# Fitting a minibinder to the loops of a predicted heme/steroid binding protein

The surface this binder covers is mostly loops, mixing charged side chains with hydrophobic and aromatic ones. It belongs to a predicted heme/steroid binding protein, and the 90-residue minibinder lays its first and third helices across it.

Target sequence: MELQEYTRNYLALRNGQDKPEIWVAYKGVIYDVTASRLWKNGKHYEHWAGQDLTDELKDAPHAEGVFERFKVVGKLV

Starting binder: SEEERIDRALDELAEEILRETKKLYYEVKYNPGTPARDLRRKRDELLRKVERIARRPGVTPRQRWSADDFAEFILIVINALIAIAEARAQ

Co-folded model of the target and the binder:
């Protein structure tokens, strides 16, 4: 029922390098983007993989649409 | 194999998409005069590259999912930048 809570440090490890999962957060929601080749190699976008992108995407209309295809894993605390 | 060649092409295009959208994001963020036409040109260029890979014979459903993911990301991100640039040119 309730979304699992994760810290920023836990999220940061899900960058495809430290852990095989690639997660990103947006507006408090964490998405599993591991299946996406856009995130598959966190080295090239390393400051975004495993990060909270809320500020980076705050001015982009419909930015949540980027994440609609991905599974929600939890919420960022 | 052809599947492996398509995977490599998708991986390479993914890197290009991320690099180019990141460049455009910071260009728009730090340069209020960024012309919307330059953003549209890059958007359309990237979308054409996605379509070219997606039309190759032997593209699998998994690879098609990636092509659709690329197109959606390009449209959402670059169209948002275009909207910002057009609002500033007002």
């Amino acid at each position: 029922m309730e979304l699992q809570e994760y810290t920023r440090n836990y999220l940061a490890l899900r960058n495809g390098q430290d852990k095989p999962e690639i997660w990103v957060a947006y507006k408090g929601v964490i998405y599993d983007v591991t299946a996406s080749r856009l995130w598959k190699n966190g080295k090239h976008y390393e400051h975004w993989a495993g990060q909270d992108l809320t500020d980076e995407l705050k001015d982009a209309p419909h930015a949540e649409g980027v994440f609609e295809r991905f599974k929600v894993v939890g919420k960022l605390v | 194999s052809e599947e492996e060649r398509i995977d490599r092409a998708l991986d390479e295009l993914a890197e290009e998409i991320l690099r180019e959208t990141k460049k455009l994001y910071y260009e728009v963020k730090y340069n209020p005069g960024t012309p919307a036409r330059d953003l549209r040109r890059k958007r359309d260029e990237l979308l054409r590259k996605v379509e070219r890979i997606a039309r190759r014979p032997g593209v699998t459903p998994r690879q098609r999912w990636s092509a659709d993911d690329f197109a959606e990301f390009i449209l959402i991100v670059i169209n948002a930048l275009i909207a910002i640039a057009e609002a500033r040119a007002q």

Every structure and outcome here is computed, with nothing measured experimentally. Each candidate adds two mutations to the template, the best design so far. Residues belong to the binder unless identified as the target's.

## 1. Asp7Leu and Ala14Leu

Q: On helix 1, Asp7 forms a salt bridge with target Arg37, and Ala14 touches target Arg37 and Leu38. What if both become leucine?

A: The candidate ranks worse, with no reliable binding pose. Lost charge pairing or crowding at position 14 could be responsible.

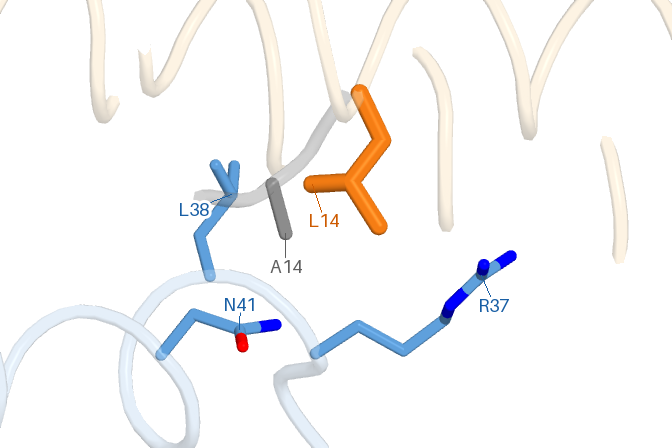
Ala14Leu, with the old side chain gray, the new one orange, and target Arg37, Leu38 and Asn41 blue. The close-ups each come from a single predicted structure, whose polar contacts are dashed; some don't hold up in repeat predictions, and the text doesn't count them.

## 2. Leu10Met and Tyr25Gly

Q: Along helix 1, Leu10 rests against target Arg37 and Tyr25 against target Glu56. How do methionine and glycine compare?

A: They bring a predicted loss and an uncertain pose. Glycine removes an aromatic contact and may also loosen the helix.

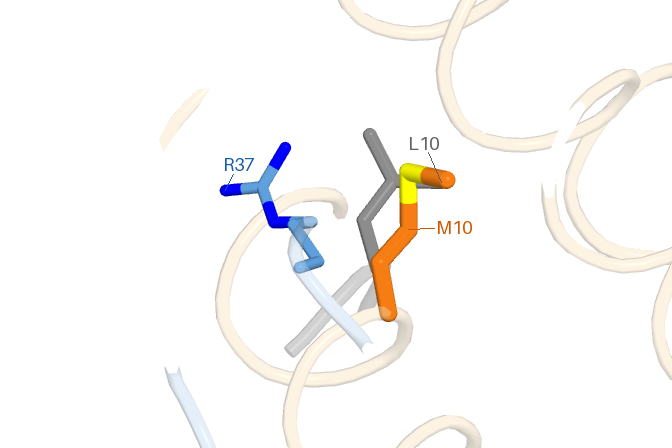
Leu10Met beside target Arg37.

## 3. Arg5Glu and Glu72Asp

Q: Arg5 on helix 1 has no lasting target contact, while Glu72 on helix 3 pairs with target Arg69. What does reversing one charge and shortening the other side chain do?

A: The ranking holds about level, and the template stays. Asp72 keeps the salt bridge, suggesting either acid can reach.

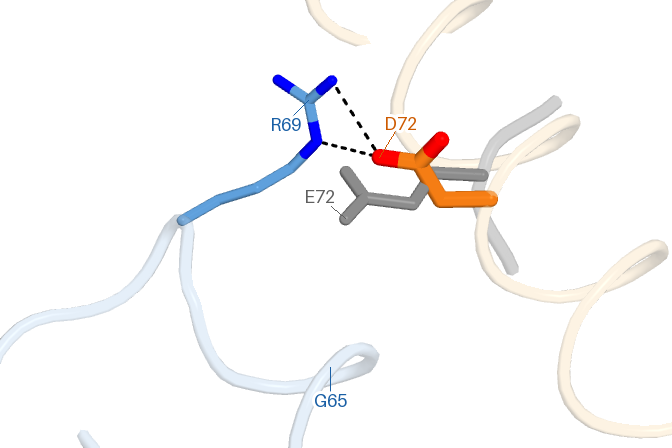
Glu72Asp near target Gly65 and Arg69.

## 4. Asp69Ala and Phe73Tyr

Q: On helix 3, Asp69 hydrogen-bonds to target Ser36, and Phe73 leans on target Leu38. What happens with alanine and tyrosine?

A: This pair ranks worse and cannot be placed reliably. Alanine cannot make the side-chain hydrogen bond, though tyrosine's added hydroxyl might also fit poorly.

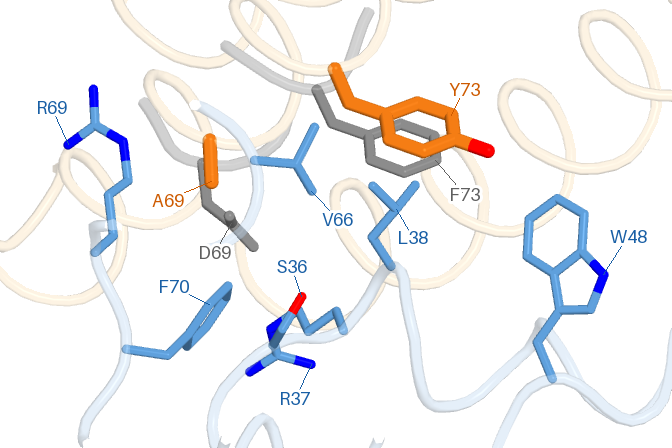
Asp69Ala and Phe73Tyr near target Ser36, Leu38 and Arg69.

## 5. Leu10Arg and Leu18Ile

Q: Leu10 meets target Arg37, and Leu18, also on helix 1, nestles against target Leu38 and Tyr45. How do arginine and isoleucine fare?

A: A predicted loss follows, without a dependable pose. Arg10 may repel the target arginine, and branched isoleucine may pack less comfortably than leucine.

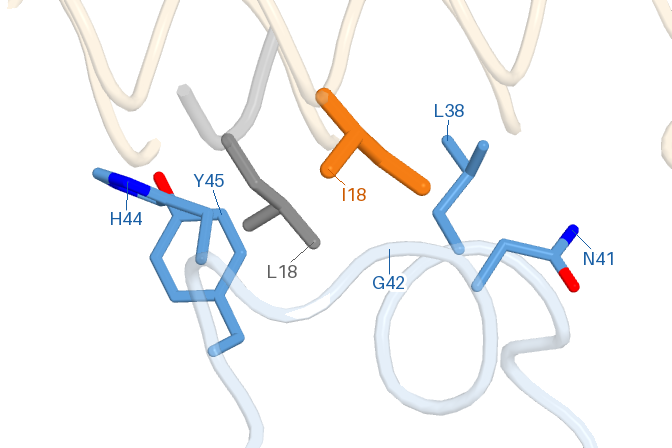
Leu18Ile near target Leu38, His44 and Tyr45.

## 6. Asn31Asp and Glu72Asp

Q: Loop residue Asn31 has no regular target partner, whereas Glu72 pairs with target Arg69. What if both become aspartate?

A: The ranking is essentially unchanged, so neither is kept. Asp72 again holds the salt bridge, Asp31 finds no partner, and Trp65 picks up target Ser36 without evident benefit.

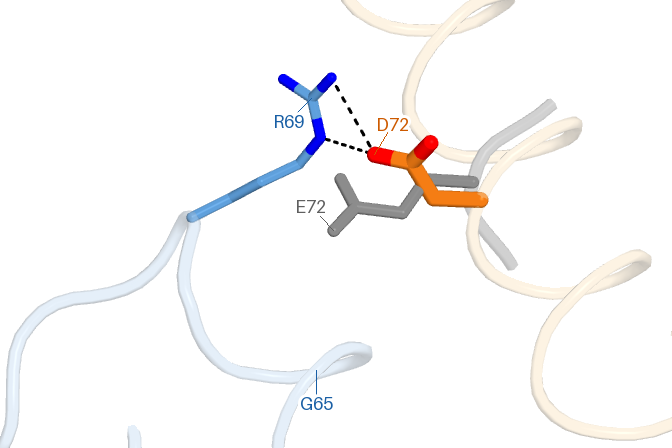
Glu72Asp alongside target Gly65 and Arg69.

## 7. Phe73His and Leu75Arg

Q: Phe73 touches target Leu38, while nearby Leu75 makes no consistent target contact. What do histidine and arginine change?

A: They give a predicted gain and enter the template. His73 still touches target Leu38, and now contacts and hydrogen-bonds to target Tyr45. Val77 meets target His62 and Trp65 target Ser36, although Glu72 loses its salt bridge and Ala80 leaves target Ala60. Arg75 has no target partner, so histidine's compact, polar ring is the likelier explanation, but the two are not tested separately.

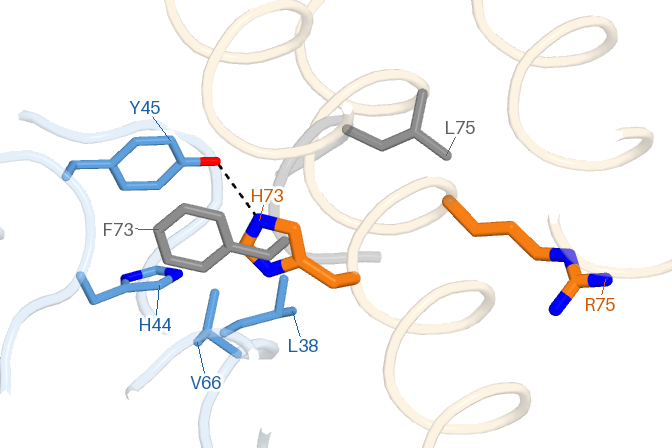
Phe73His and Leu75Arg with target Leu38, His44, Tyr45 and Val66.

## 8. Asp7Trp and Lys22Asn

Q: Helix 1 has salt bridges from Asp7 to target Arg37 and from Lys22 to target Glu46. What if tryptophan and asparagine take those places?

A: The result ranks worse, its pose unresolved. Neither neutral side chain can form a salt bridge, which probably contributes.

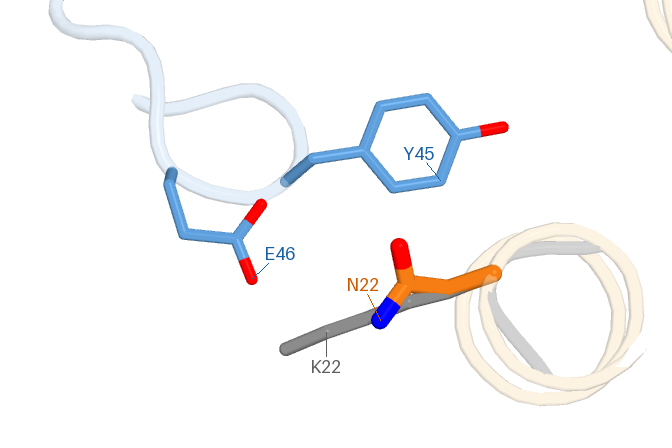
Lys22Asn overlaid on the template's pose, near target Tyr45 and Glu46.

## 9. Leu10Trp and Phe70Val

Q: Leu10 and helix 3's Phe70 both lie against target Arg37, with Phe70 also reaching target Leu38. What comes of enlarging the first and shrinking the second?

A: The predicted loss is large, and no trustworthy pose emerges. Tryptophan may crowd the arginine, while valine may leave a gap.

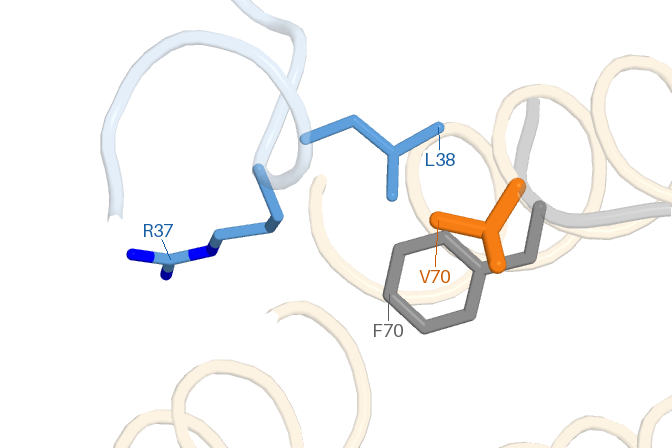
Phe70Val beside target Arg37 and Leu38.

## 10. Pro35Thr and Ile84Glu

Q: Loop residue Pro35 lacks a stable target contact, and Ile84, late in helix 3, touches target Pro61. How do threonine and glutamate do?

A: The candidate ranks better and becomes the template. Neither new residue steadily engages the target, but Tyr25 now settles against target Pro61. That rearrangement may help, though the contacts cannot assign credit to either mutation.

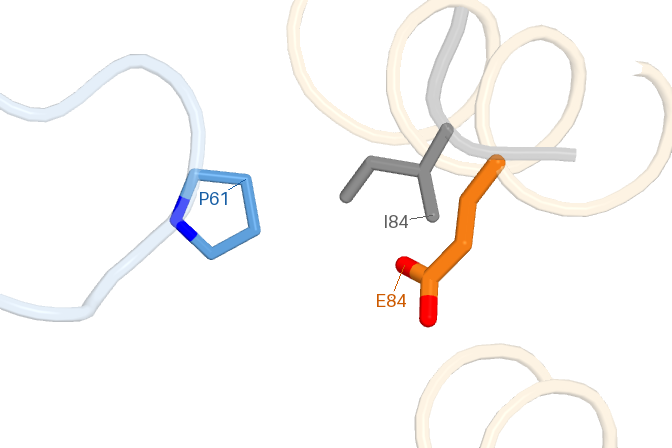
Ile84Glu near target Pro61.

## 11. Ala14Trp and Asp69Tyr

Q: Ala14 touches target Arg37, while Asp69 now both hydrogen-bonds to target Ser36 and pairs with target Arg69. What if both turn aromatic?

A: The design ranks far worse and has no convincing pose. Large rings may not fit here, and tyrosine gives up the negative charge.

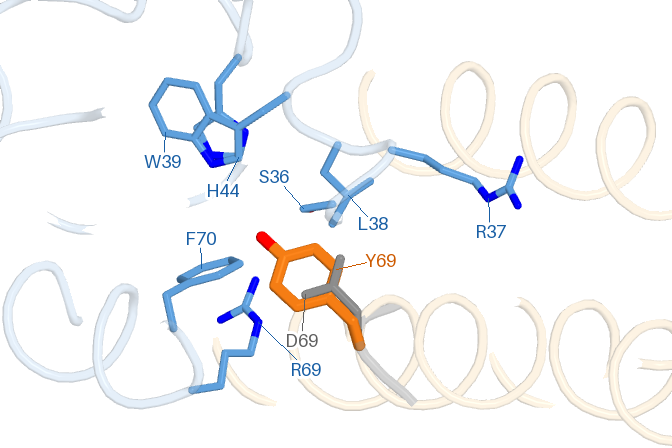
Asp69Tyr overlaid on the template's pose, near target Ser36, Leu38 and Arg69.

## 12. Asp69Trp and Ala80Gln

Q: Asp69 links target Ser36 and Arg69, and Ala80, further along helix 3, just grazes target Pro61. What do tryptophan and glutamine bring?

A: A large predicted loss. Trp69 hydrogen-bonds to target Ser36 and contacts target Leu38, Val66, Arg69 and Phe70, while Gln80 meets target Pro61. However, the salt bridge goes, as does the packing of Tyr25 against target Pro61 and Ser66 against target Arg37. The added contact apparently cannot repay those losses.

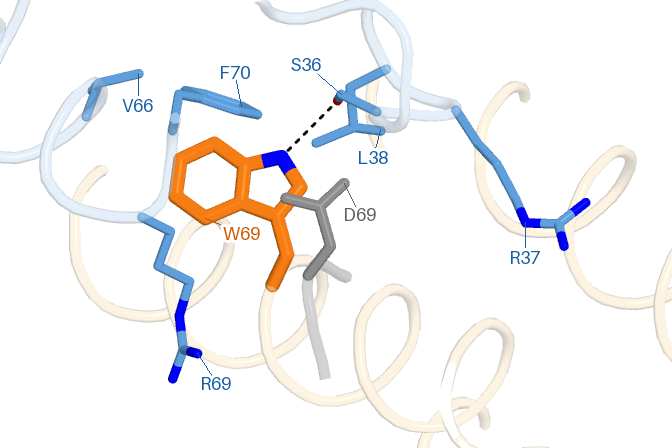
Asp69Trp among target Ser36, Leu38, Val66, Arg69 and Phe70.

## 13. Phe70Ser and Glu72Lys

Q: Phe70 covers target Arg37 and Leu38, and Glu72 lies against target Arg69. How do serine and lysine compare?

A: They rank far worse. Ser70 only brushes target Leu38, Lys72 sits against target Arg69, and Tyr25 leaves target Pro61. Lost aromatic packing and neighboring positive charges are both plausible causes.

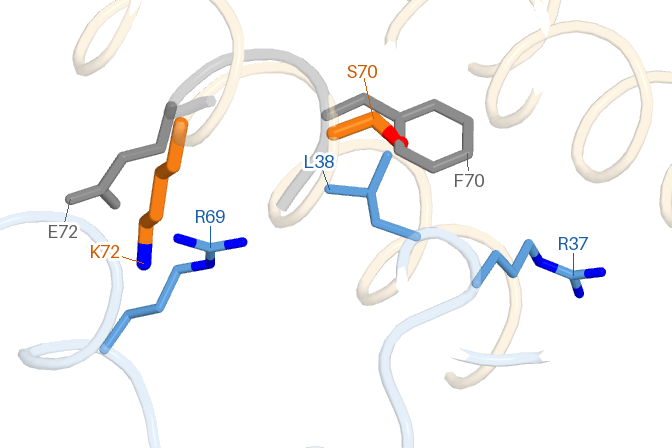
Phe70Ser and Glu72Lys with target Arg37, Leu38 and Arg69.

## 14. Asp7Gln and Lys22Phe

Q: Asp7 pairs with target Arg37, and Lys22 lies along target Tyr45. What happens with glutamine and phenylalanine?

A: A steep predicted loss results, with the placement uncertain. Like the earlier Asp7 replacements, glutamine removes the charge that probably helps hold the arginine, though Phe22 may share the blame.

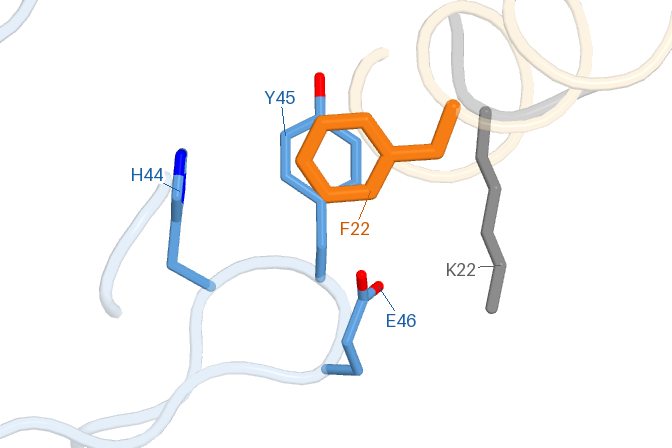
Lys22Phe overlaid on the template's pose, near target His44, Tyr45 and Glu46.

## 15. Glu2Arg and Arg52Glu

Q: Neither Glu2 on helix 1 nor Arg52 on helix 2 regularly touches the target. What does swapping their charges do?

A: It yields a predicted gain, and both mutations join the template. Neither new residue has a steady target partner, so the contacts do not explain it.

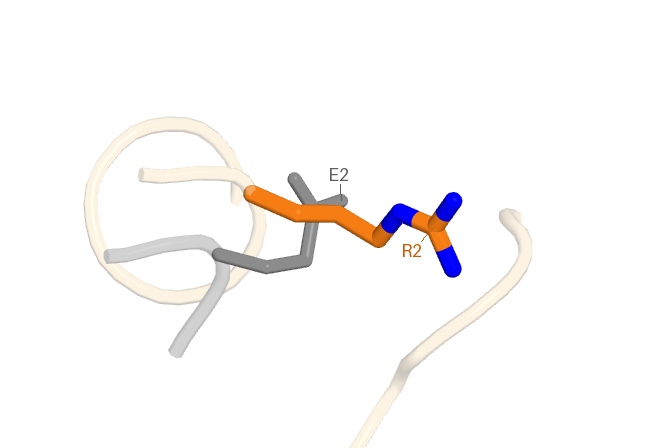
Glu2Arg, with no target residue close enough to draw.

## 16. Ser66Met and His73Arg

Q: On helix 3, Ser66 hydrogen-bonds to target Arg37, and His73 to target Tyr45. How do the longer methionine and arginine fare?

A: The candidate ranks far worse, with no reliable pose. Methionine lacks serine's hydroxyl, and arginine may be too long or too charged for the histidine's niche.

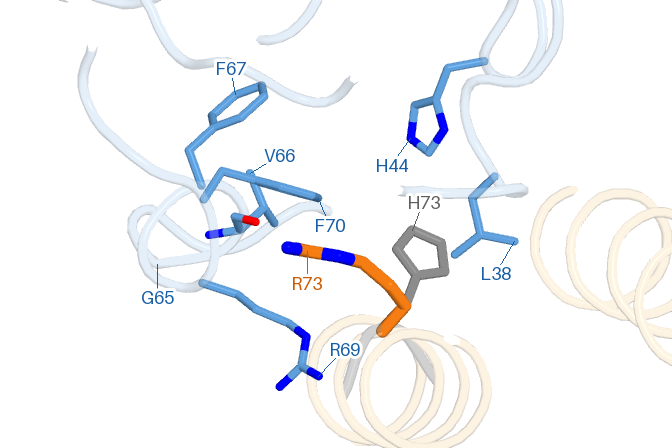
His73Arg overlaid on the template's pose, near target Leu38, His44 and Val66.

## 17. Trp65Met and His73Leu

Q: Trp65 on helix 3 rests on target Ala35 and Ser36, and His73 on target Leu38 and Tyr45. What if methionine and leucine replace these rings?

A: The predicted loss is severe and the pose unclear. Giving up tryptophan's broad face, histidine's hydrogen bond, or both could account for it.

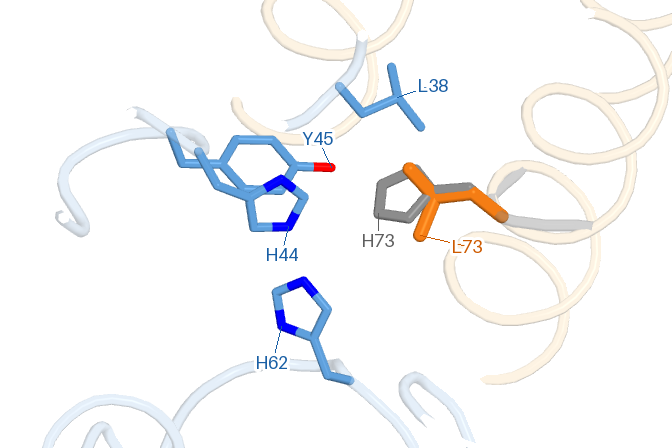
His73Leu overlaid on the template's pose, near target Leu38, Tyr45 and His62.

## The final design

Candidate 15 is the best overall, ranking far better than the start, with a confidently predicted interface. It carries Glu2Arg, Pro35Thr, Arg52Glu, Phe73His, Leu75Arg and Ile84Glu.

Final binder: SREERIDRALDELAEEILRETKKLYYEVKYNPGTTARDLRRKRDELLRKVEEIARRPGVTPRQRWSADDFAEHIRIVINALIAEAEARAQ

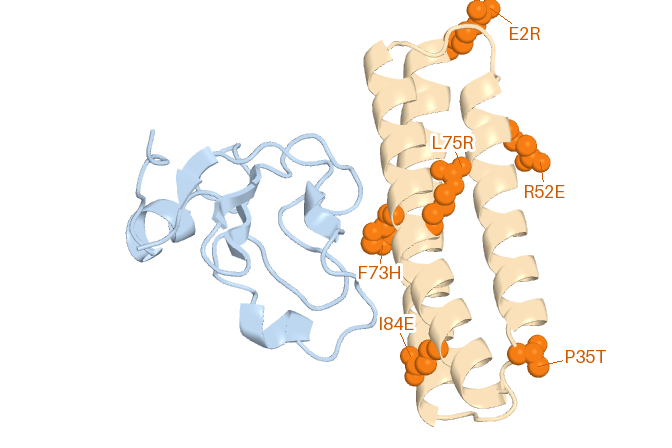
The final complex, with the target pale blue, the binder pale orange and side chains changed from the start as orange spheres.

## What this target wants

Because the mutations come in pairs, preferences at single positions are inferences. Around target Arg37, the predictions favor acids at binder positions 7 and 11, framed by hydrophobic Leu10, small Ala14, hydrogen-bonding Ser66 and aromatic Phe70.

At target Leu38 and Tyr45, they favor Leu18 and a compact polar ring, His73, with Lys22 reaching target Glu46. Target Ser36 and Arg69 appear to suit a short acid, Asp69, while aromatic Trp65 and Tyr25 cover target Ala35 and Pro61 respectively.

The predictions argue against neutralizing Asp7 or Asp69, adding bulk at binder positions 14 or 69, shrinking Phe70, or trading His73 for arginine or leucine. Well-placed charges and hydrogen bonds seem to matter more here than extra contact from larger side chains.